# Side-chain chemistry at a minibinder interface with a CoA-binding protein

A protein surface that mixes hydrophobic side chains, charged groups and exposed backbone poses a chemical problem: a binder must displace water from it while compensating the polar groups it buries. Such a site on the CoA-binding protein of a Calditrichota bacterium was the target for a 64-residue minibinder. All structures and binding effects described here were predicted by computation, and none was measured in a laboratory.

Target sequence: MVIMKKVNENIDFVLREYRTIAVVGLSPNPDRASNSVAKKMQRKGYKVIPVNPGQDEILGEKCYPSLLDIPEKVDLVNVFRPAEVTEPIAEQAVQIGAKGLWLQLGIINDKAAQIALAGGLDVVMDRCWSIEFNFLKEEEPKLQ

Starting binder: EDEEDEDEEDIFEFAEDIVQMIKDALKQNFKNEEDIKKRRKEYKEDFAKRSGNPRFRRFFLKLL

Predicted structure:
Amino acid sequence: MVIMKKVNENIDFVLREYRTIAVVGLSPNPDRASNSVAKKMQRKGYKVIPVNPGQDEILGEKCYPSLLDIPEKVDLVNVFRPAEVTEPIAEQAVQIGAKGLWLQLGIINDKAAQIALAGGLDVVMDRCWSIEFNFLKEEEPKLQ
Amino acid sequence: EDEEDEDEEDIFEFAEDIVQMIKDALKQNFKNEEDIKKRRKEYKEDFAKRSGNPRFRRFFLKLL
């Protein structure tokens, strides 16, 4: 899994396999992209853990002020924050043992990507999870 | 593989969602008009190329 990782190399694998997603910068406002993308994750059967310091609950899930406060396993850290603040978020994703880091469309920080890659994570950058999910061509049962 | 087209409304909705996400990303994450123009062109070309559906591609290119 971690042998030959490059940015945006394993998008389909990330979509299929990383089912518990911490969404950093998830807004409670349904007009915001972070809200609509996270809602789609839920509708498709993914576990969403909101991370937003100013909120107690978003989309029916308990909201945590930081990644470090999450008391359960996280597969994917999905980020809707300005590129300038993503380096510490990447460090935290490594620290909590996440398997992937996803910087949403328009969020580009090569240093944050390098931090996550050095920590063994799959990295997706400058892509929208919802868009990439729609391009995913097949759904495979895990218990086949 | 799934090469089948959805009905026409699903294709239009998908293209409109992508366009809206691109517009939001450009507005929120880029500071100057040169960067915005460059990124819009890159996103337009990338998403048009990635679709295996010619109806999506034609509709999407009209919107963006």

The binder's first helix lay across the site's hydrophobic residues and ended beside the loop carrying target Leu105 and Gly106. Its second helix ran past target Asp126, Glu132 and Phe135. Each candidate was made from, and compared with, the best design so far, called the reference. Residues belong to the binder unless assigned to the target.

## The target loop and neighbouring hydrophobic surface

The first candidate carried histidine in place of Asn29 and tyrosine in place of Phe30. Both original residues rested on target Gly106, and Asn29 hydrogen-bonded to the backbone of target Leu105. Predicted binding was much weaker, and no reliable bound arrangement emerged. The close approach to this loop may have left little room for larger side chains.

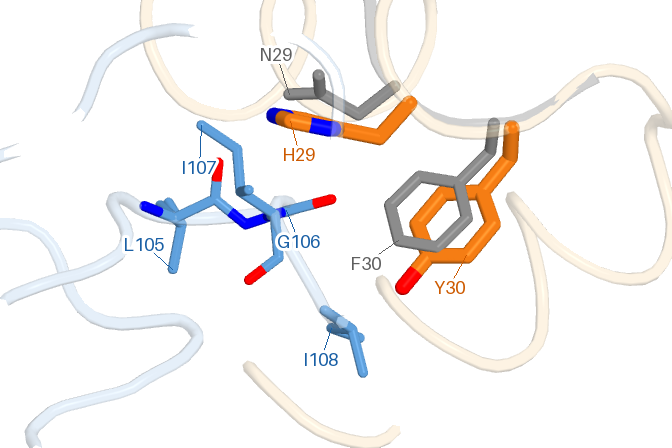
Histidine in place of Asn29 and tyrosine in place of Phe30 are overlaid on the reference pose near target Leu105 and Gly106, with old side chains gray, new ones orange and target residues blue. In every panel, a dashed line is a polar contact in that particular model; some don't hold up in repeat predictions, and the text doesn't count them.

The next combined lysine in place of both Glu1 and Asn29, asparagine in place of Phe14 and leucine in place of Tyr43. Glu1 had no steady contact, Asn29 met the target loop, and Phe14 covered target Asn134 and Phe135. Tyr43 lay against target Leu105 and hydrogen-bonded to target Gly106 and Asp126. The result was weaker predicted binding, with an uncertain placement. Losing aromatic packing and hydrogen bonds together was a plausible cause.

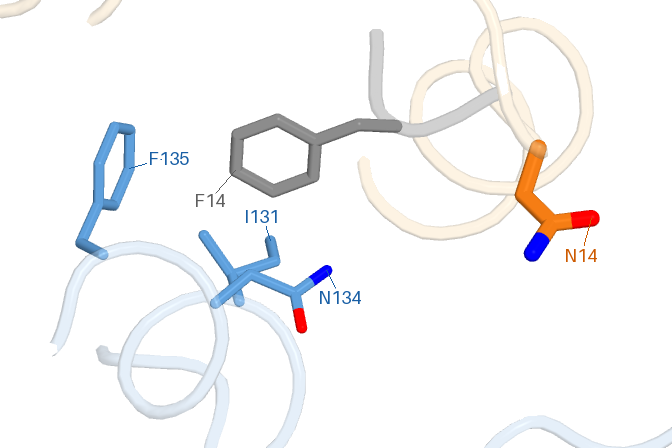
Asparagine in place of Phe14 is overlaid on the reference pose near target Ile131, Asn134 and Phe135.

Lysine in place of Asp2 came with aspartate in place of Met21, isoleucine in place of Tyr43 and phenylalanine in place of Ser51. Met21 had nestled among target Ala33, Val37, Cys128 and Ile131, and Tyr43 had linked target Gly106 and Asp126. Ser51 had grazed target Phe135, while Asp2 had no regular partner. Predicted binding weakened, and the binder could not be placed with confidence. A charge in hydrophobic surroundings and the missing tyrosine hydroxyl were both likely liabilities.

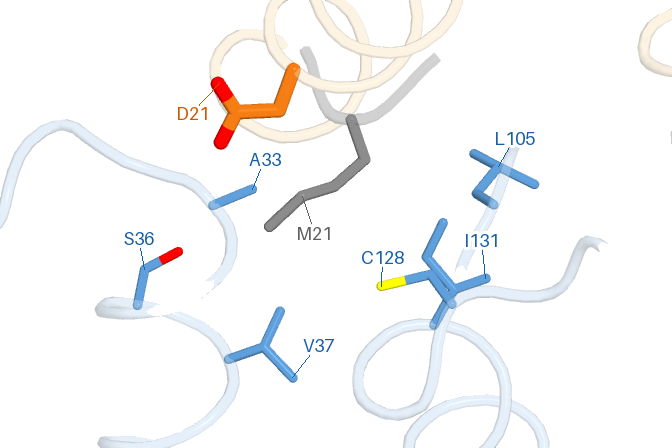
Aspartate in place of Met21 is overlaid on the reference pose among target Ala33, Val37, Cys128 and Ile131.

## The target helix and its flanks

A single mutation put tyrosine in place of Phe47, which had contacted target Ile131 and Phe135 from the second helix. Predicted binding was stronger, and this candidate became the reference. Tyr47 stayed against target Phe135 and hydrogen-bonded to target Glu132, suggesting that a hydroxyl-bearing ring suited this boundary between nonpolar and charged surface. The binder also shifted, pairing Asp10 with target Arg43 and Lys44, and Asp46 with target Arg127, so the benefit may not have been purely local.

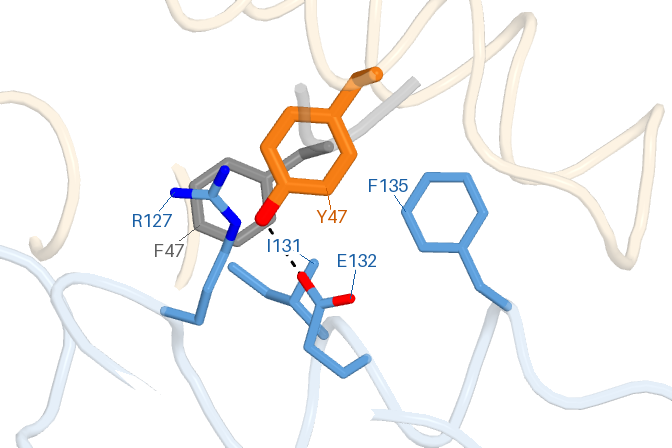
Tyrosine in place of Phe47 appears in the new pose with target Arg127, Ile131, Glu132 and Phe135.

Phenylalanine in place of Tyr47 was then combined with aspartate in place of Ile11, valine in place of Ile22 and tryptophan in place of Phe56. Besides the Tyr47 bond to target Glu132, the reference had a backbone hydrogen bond from Ile11 to target Asn134 and a glancing contact between Ile22 and target Leu105. Phe56, in the third helix, covered target Ile131, Asn134 and Phe135. Binding was predicted to be much weaker. In a shifted pose, Phe47 met target Leu105 and Ile131, Asp11 had no steady partner, and Trp56 only brushed target Glu138. Lost hydrogen bonds and lost packing probably both contributed.

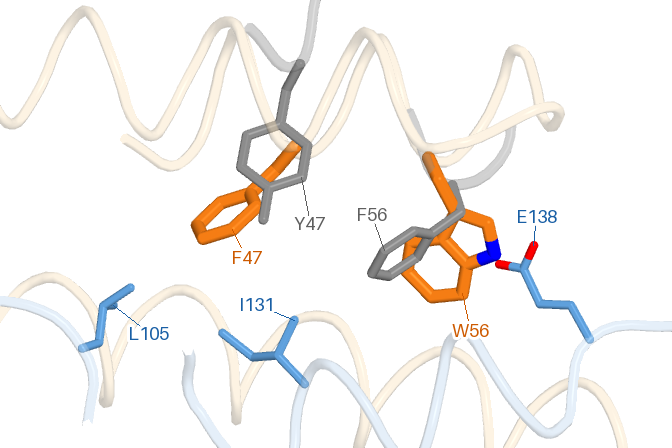
Phenylalanine in place of Tyr47 and tryptophan in place of Phe56 appear in the new pose with target Leu105, Ile131 and Glu138.

Another candidate had lysine in place of Ile18, which had touched target Ile131, and aspartate in place of Asn29, then hydrogen-bonded to the backbone of target Gly106. Predicted binding fell sharply, leaving no dependable pose. Lysine presumably brought charge onto a nonpolar patch, while aspartate lacked the amide's hydrogen-bond donor.

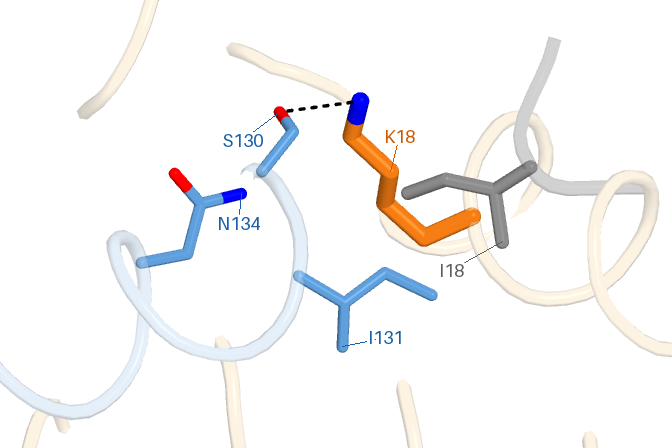
Lysine in place of Ile18 is shown with target Ser130, Ile131 and Asn134.

Threonine in place of Ile22, proline in place of Ala25, histidine in place of Tyr43 and tyrosine in place of Phe60 were tested together. The first three positions had bordered target Leu105, with Tyr43 also bonding to target Asp126, and Phe60 had contacted target Ile131 and Phe135. This set gave much weaker predicted binding and no well-defined complex. Proline may have distorted the first helix, although its effect was not isolated.

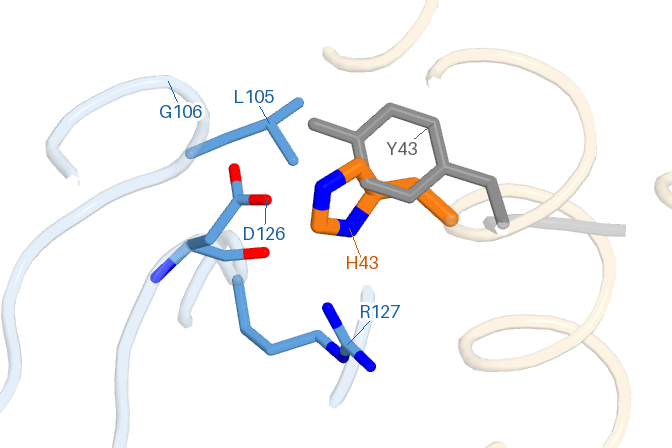
Histidine in place of Tyr43 is overlaid on the reference pose near target Leu105, Gly106 and Asp126.

The following candidate carried phenylalanine in place of Glu13, lysine in place of Ala25, glutamate in place of Asp46 and serine in place of Asn53. Glu13 had lacked a steady contact, while the others had met target Leu105, Arg127 and Phe135, respectively. Predicted binding was far weaker. Glu46 kept the salt bridge, and Ser53 kept a backbone hydrogen bond to target Phe135 but packed against target Glu138 instead. Lys25 reached target Leu105 and Gly106, and Asn29 lost its packing on the latter, possibly through crowding.

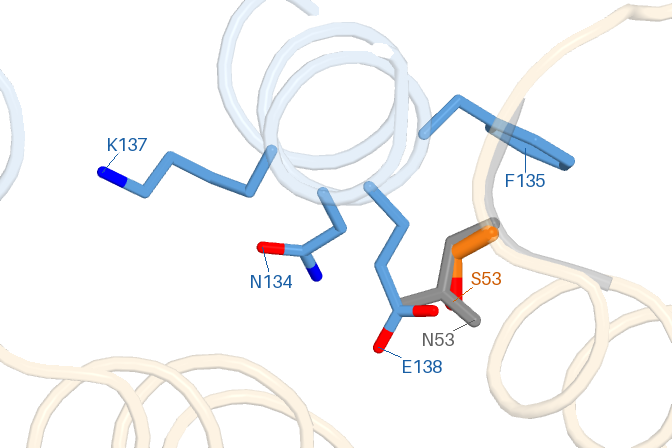
Serine in place of Asn53 is shown with target Asn134, Phe135 and Glu138.

Alanine was introduced in place of both Arg50 and Phe60. Both had leaned on target Phe135; Arg50 had also formed salt bridges with target Asp12 and Glu132, and Phe60 had touched target Ile131. Much weaker predicted binding followed, without a trustworthy pose. Methyl groups probably could not replace the charge pairing and buried surface.

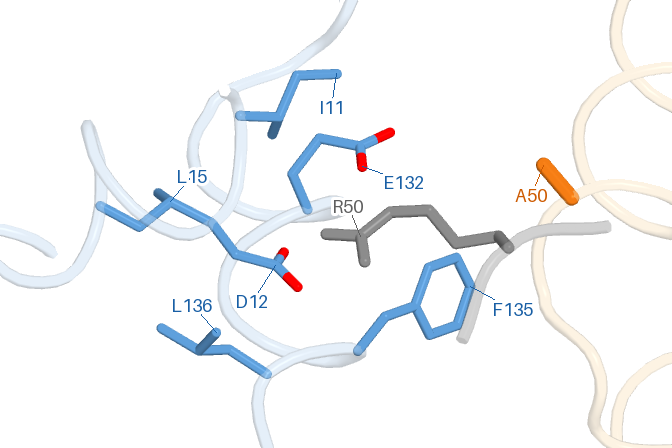
Alanine in place of Arg50 is shown with target Asp12, Glu132 and Phe135.

## The first helix and the polar rim

Glutamate in place of Asp24 was paired with arginine in place of Leu61, in the third helix. Neither original residue had engaged the target consistently. Predicted binding strengthened, and both mutations entered the reference. Glu24 formed a salt bridge with target Arg32 and a hydrogen bond to the backbone of target Ala33, whereas Arg61 found no partner. The extra methylene apparently brought the carboxylate within reach. The pose also shifted, adding Phe14 packing on target Asn134 and Phe135 and removing the Asp10 salt bridges.

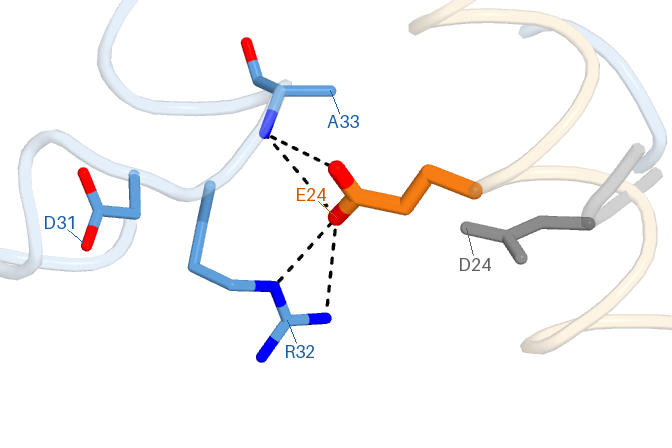
Glutamate in place of Asp24 is shown with target Asp31, Arg32 and Ala33.

The next set comprised methionine in place of Glu1, histidine in place of Asp2, glutamate in place of Asp17 and isoleucine in place of Met21. Only Met21 had made steady contacts, with target Ala33, Val37, Cys128 and Ile131. Binding was predicted to be stronger, and all four mutations were carried forward. Glu17 paired with target Lys40 and hydrogen-bonded to target Ser130 and Asn134, while Ile21 settled against target Leu105, Cys128 and Ile131. The terminal residues remained free, so the longer acid, the branched hydrophobe or both likely accounted for the gain.

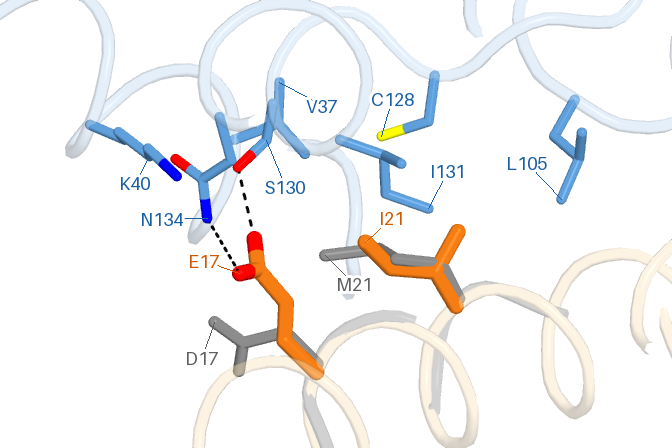
Isoleucine in place of Met21 and glutamate in place of Asp17 are shown with target Lys40, Leu105, Cys128, Ser130, Ile131 and Asn134.

Glycine in place of Glu24 changed only the residue that engaged target Arg32 and Ala33. Predicted binding was weaker. Gly24 held no steady contact, and packing shifted elsewhere along the helix. This supported a contribution from the glutamate, although glycine may also have loosened the helix.

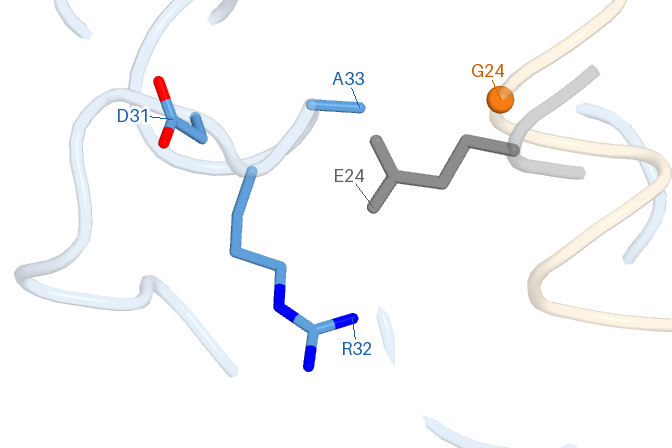
Glycine in place of Glu24 is shown with target Asp31, Arg32 and Ala33.

## The interface centre and its periphery

Valine in place of Glu3 and aspartate in place of Lys23 altered two positions without regular target contacts. The pair weakened predicted binding. Neither new residue engaged the target, and although Glu17 lost its hydrogen bond to target Asn134, the contacts offered no direct explanation.

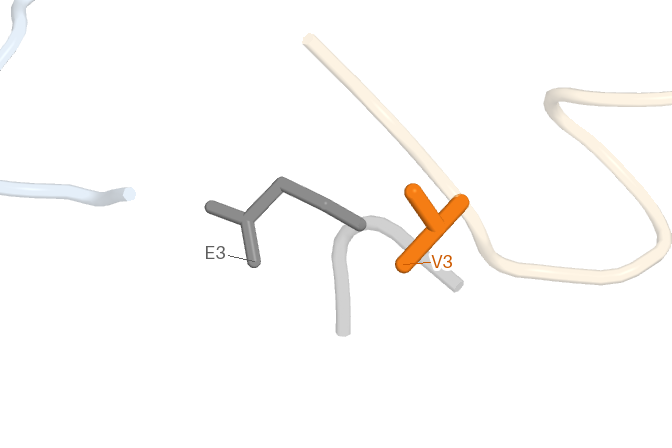
Valine in place of Glu3 is shown with no target residue close enough to draw.

Another candidate combined lysine in place of Ile21, serine in place of Ala25, valine in place of Phe30 and tyrosine in place of Arg50. Ile21 and Ala25 had shared target Leu105, Phe30 had covered target Gly106, and Arg50 had engaged target Glu132 and Phe135. Predicted binding dropped steeply, and no placement was convincing. Burying lysine at position 21 and giving up a salt bridge were plausible causes.

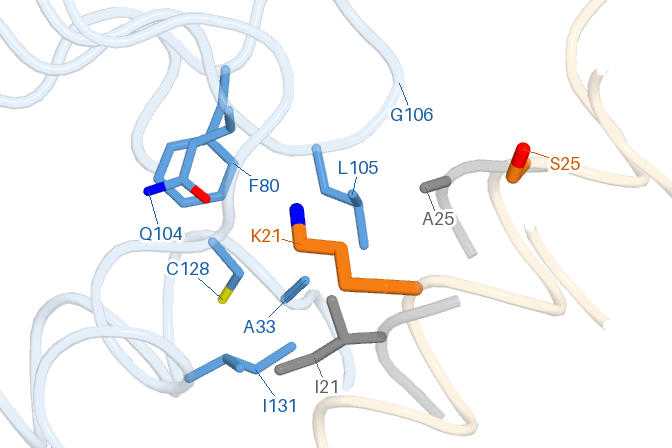
Lysine in place of Ile21 and serine in place of Ala25 are shown with target Leu105, Gly106, Cys128 and Ile131.

Glutamate in place of Phe12 changed a first-helix residue that had no lasting contact with the target. Binding was predicted to weaken. The contacts were unchanged and did not explain this; an effect on the binder's own fold or charge was possible.

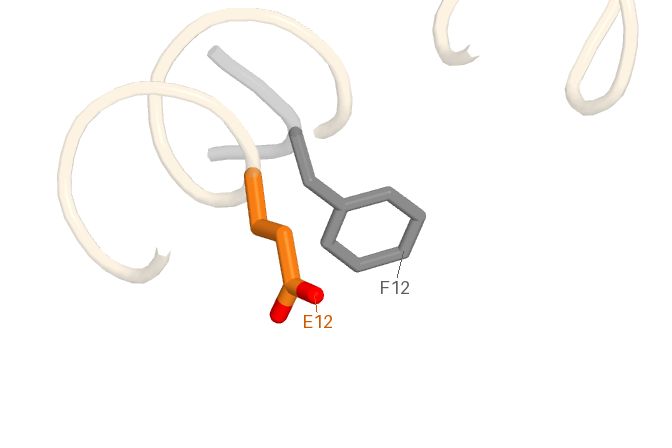
Glutamate in place of Phe12 is shown with no target residue nearby.

Asparagine in place of Tyr43 changed only the residue that lay on target Leu105 and hydrogen-bonded to target Asp126 and the backbone of target Gly106. Predicted binding became much weaker, with no reliable pose. Asparagine was probably too short to reproduce either role, consistent with the losses in candidates carrying leucine, isoleucine or histidine here.

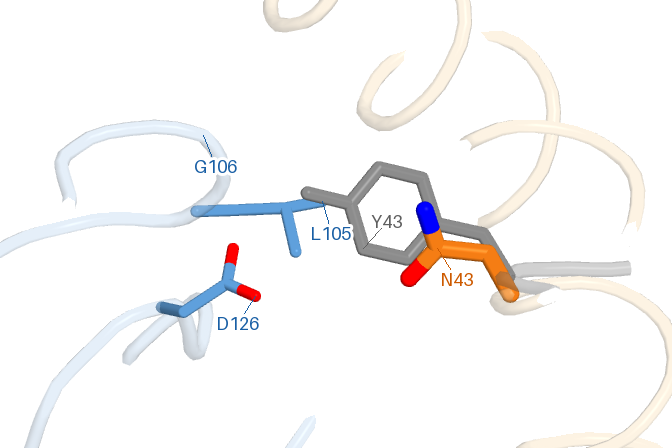
Asparagine in place of Tyr43 is shown with target Leu105, Gly106 and Asp126.

Aspartate in place of both Glu24 and Ala25 accompanied leucine in place of Phe30 and lysine in place of Arg50. Their partners had included target Arg32, Leu105, Gly106 and Glu132, respectively. The outcome was far weaker predicted binding. In a shifted pose, Leu30 and Lys50 retained those partners, but Asp24 merely grazed target Ala33. Asp25 hydrogen-bonded to target Gln104 while pressing against target Leu105 and Cys128. The lost salt bridge and a partly buried carboxylate likely outweighed that new bond.

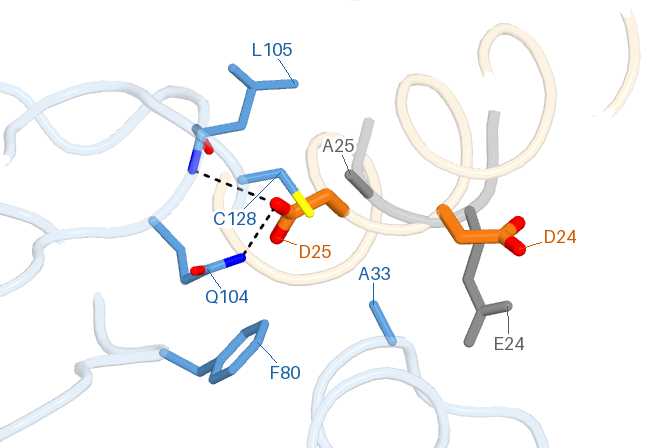
Aspartates in place of Ala25 and Glu24 appear in the new pose with target Ala33, Gln104, Leu105 and Cys128.

Valine in place of Glu3 was also tested with serine in place of Glu42, in the second helix. Neither glutamate had a steady target partner. Predicted binding was weaker. The new residues made no steady contacts either, but Phe14 lost target Ile131 and Ile21 lost target Leu105, while Ile18 gained target Phe135. Why these mutations altered the packing remained unclear.

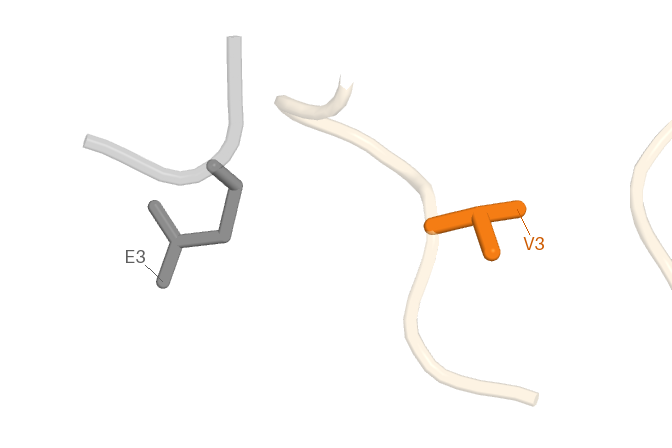
Valine in place of Glu3 appears in the new pose, with no target residue within drawing range.

## The whole interface

The best design carried Met1, His2, Glu17, Ile21, Glu24, Tyr47 and Arg61. Its predicted binding was much stronger than that of the starting binder, and its interface was modelled with confidence.

Final binder: MHEEDEDEEDIFEFAEEIVQIIKEALKQNFKNEEDIKKRRKEYKEDYAKRSGNPRFRRFFRKLL

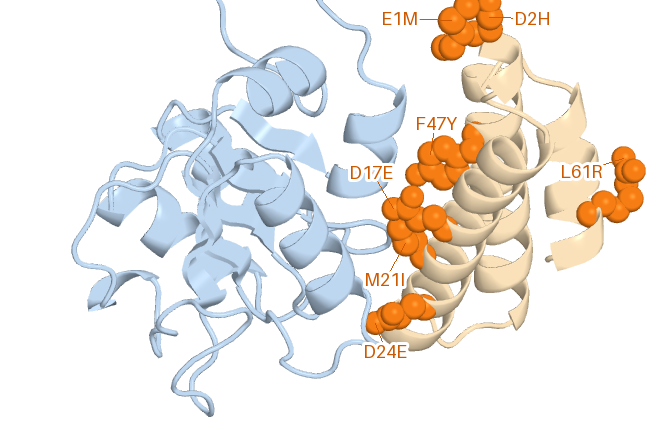
The final complex is shown with the target pale blue, the binder pale orange and the side chains that differ from the start as orange spheres.

The predictions favored a nonpolar stripe on the first helix, formed by Phe14, Ile18, Ile21 and a small Ala25, against target Leu105, Cys128, Ile131 and Phe135. Beside it, they favored glutamate at positions 17 and 24, long enough to reach target Lys40 and Arg32 where aspartate did not.

Around target Leu105, Gly106 and Asp126, the preferred arrangement kept the ring and hydroxyl of Tyr43, the amide of Asn29 and the ring of Phe30. Arg39 paired with target Asp126 but was never varied. Near target Glu132 and Phe135, the predictions favored Arg50 and Tyr47, although the tyrosine's hydrogen bond was absent from the final model. Single mutations supported the interface choices at positions 24, 43 and 47, while the others rested on combined changes.

Candidates with charge at positions 18, 21 or 25, proline in the first helix, or any tested replacement of Tyr43 all had weaker predicted binding, and even positions away from the target were not always free to change. Overall, the predictions favored an uncharged, closely packed centre bordered by polar side chains long enough to reach their partners.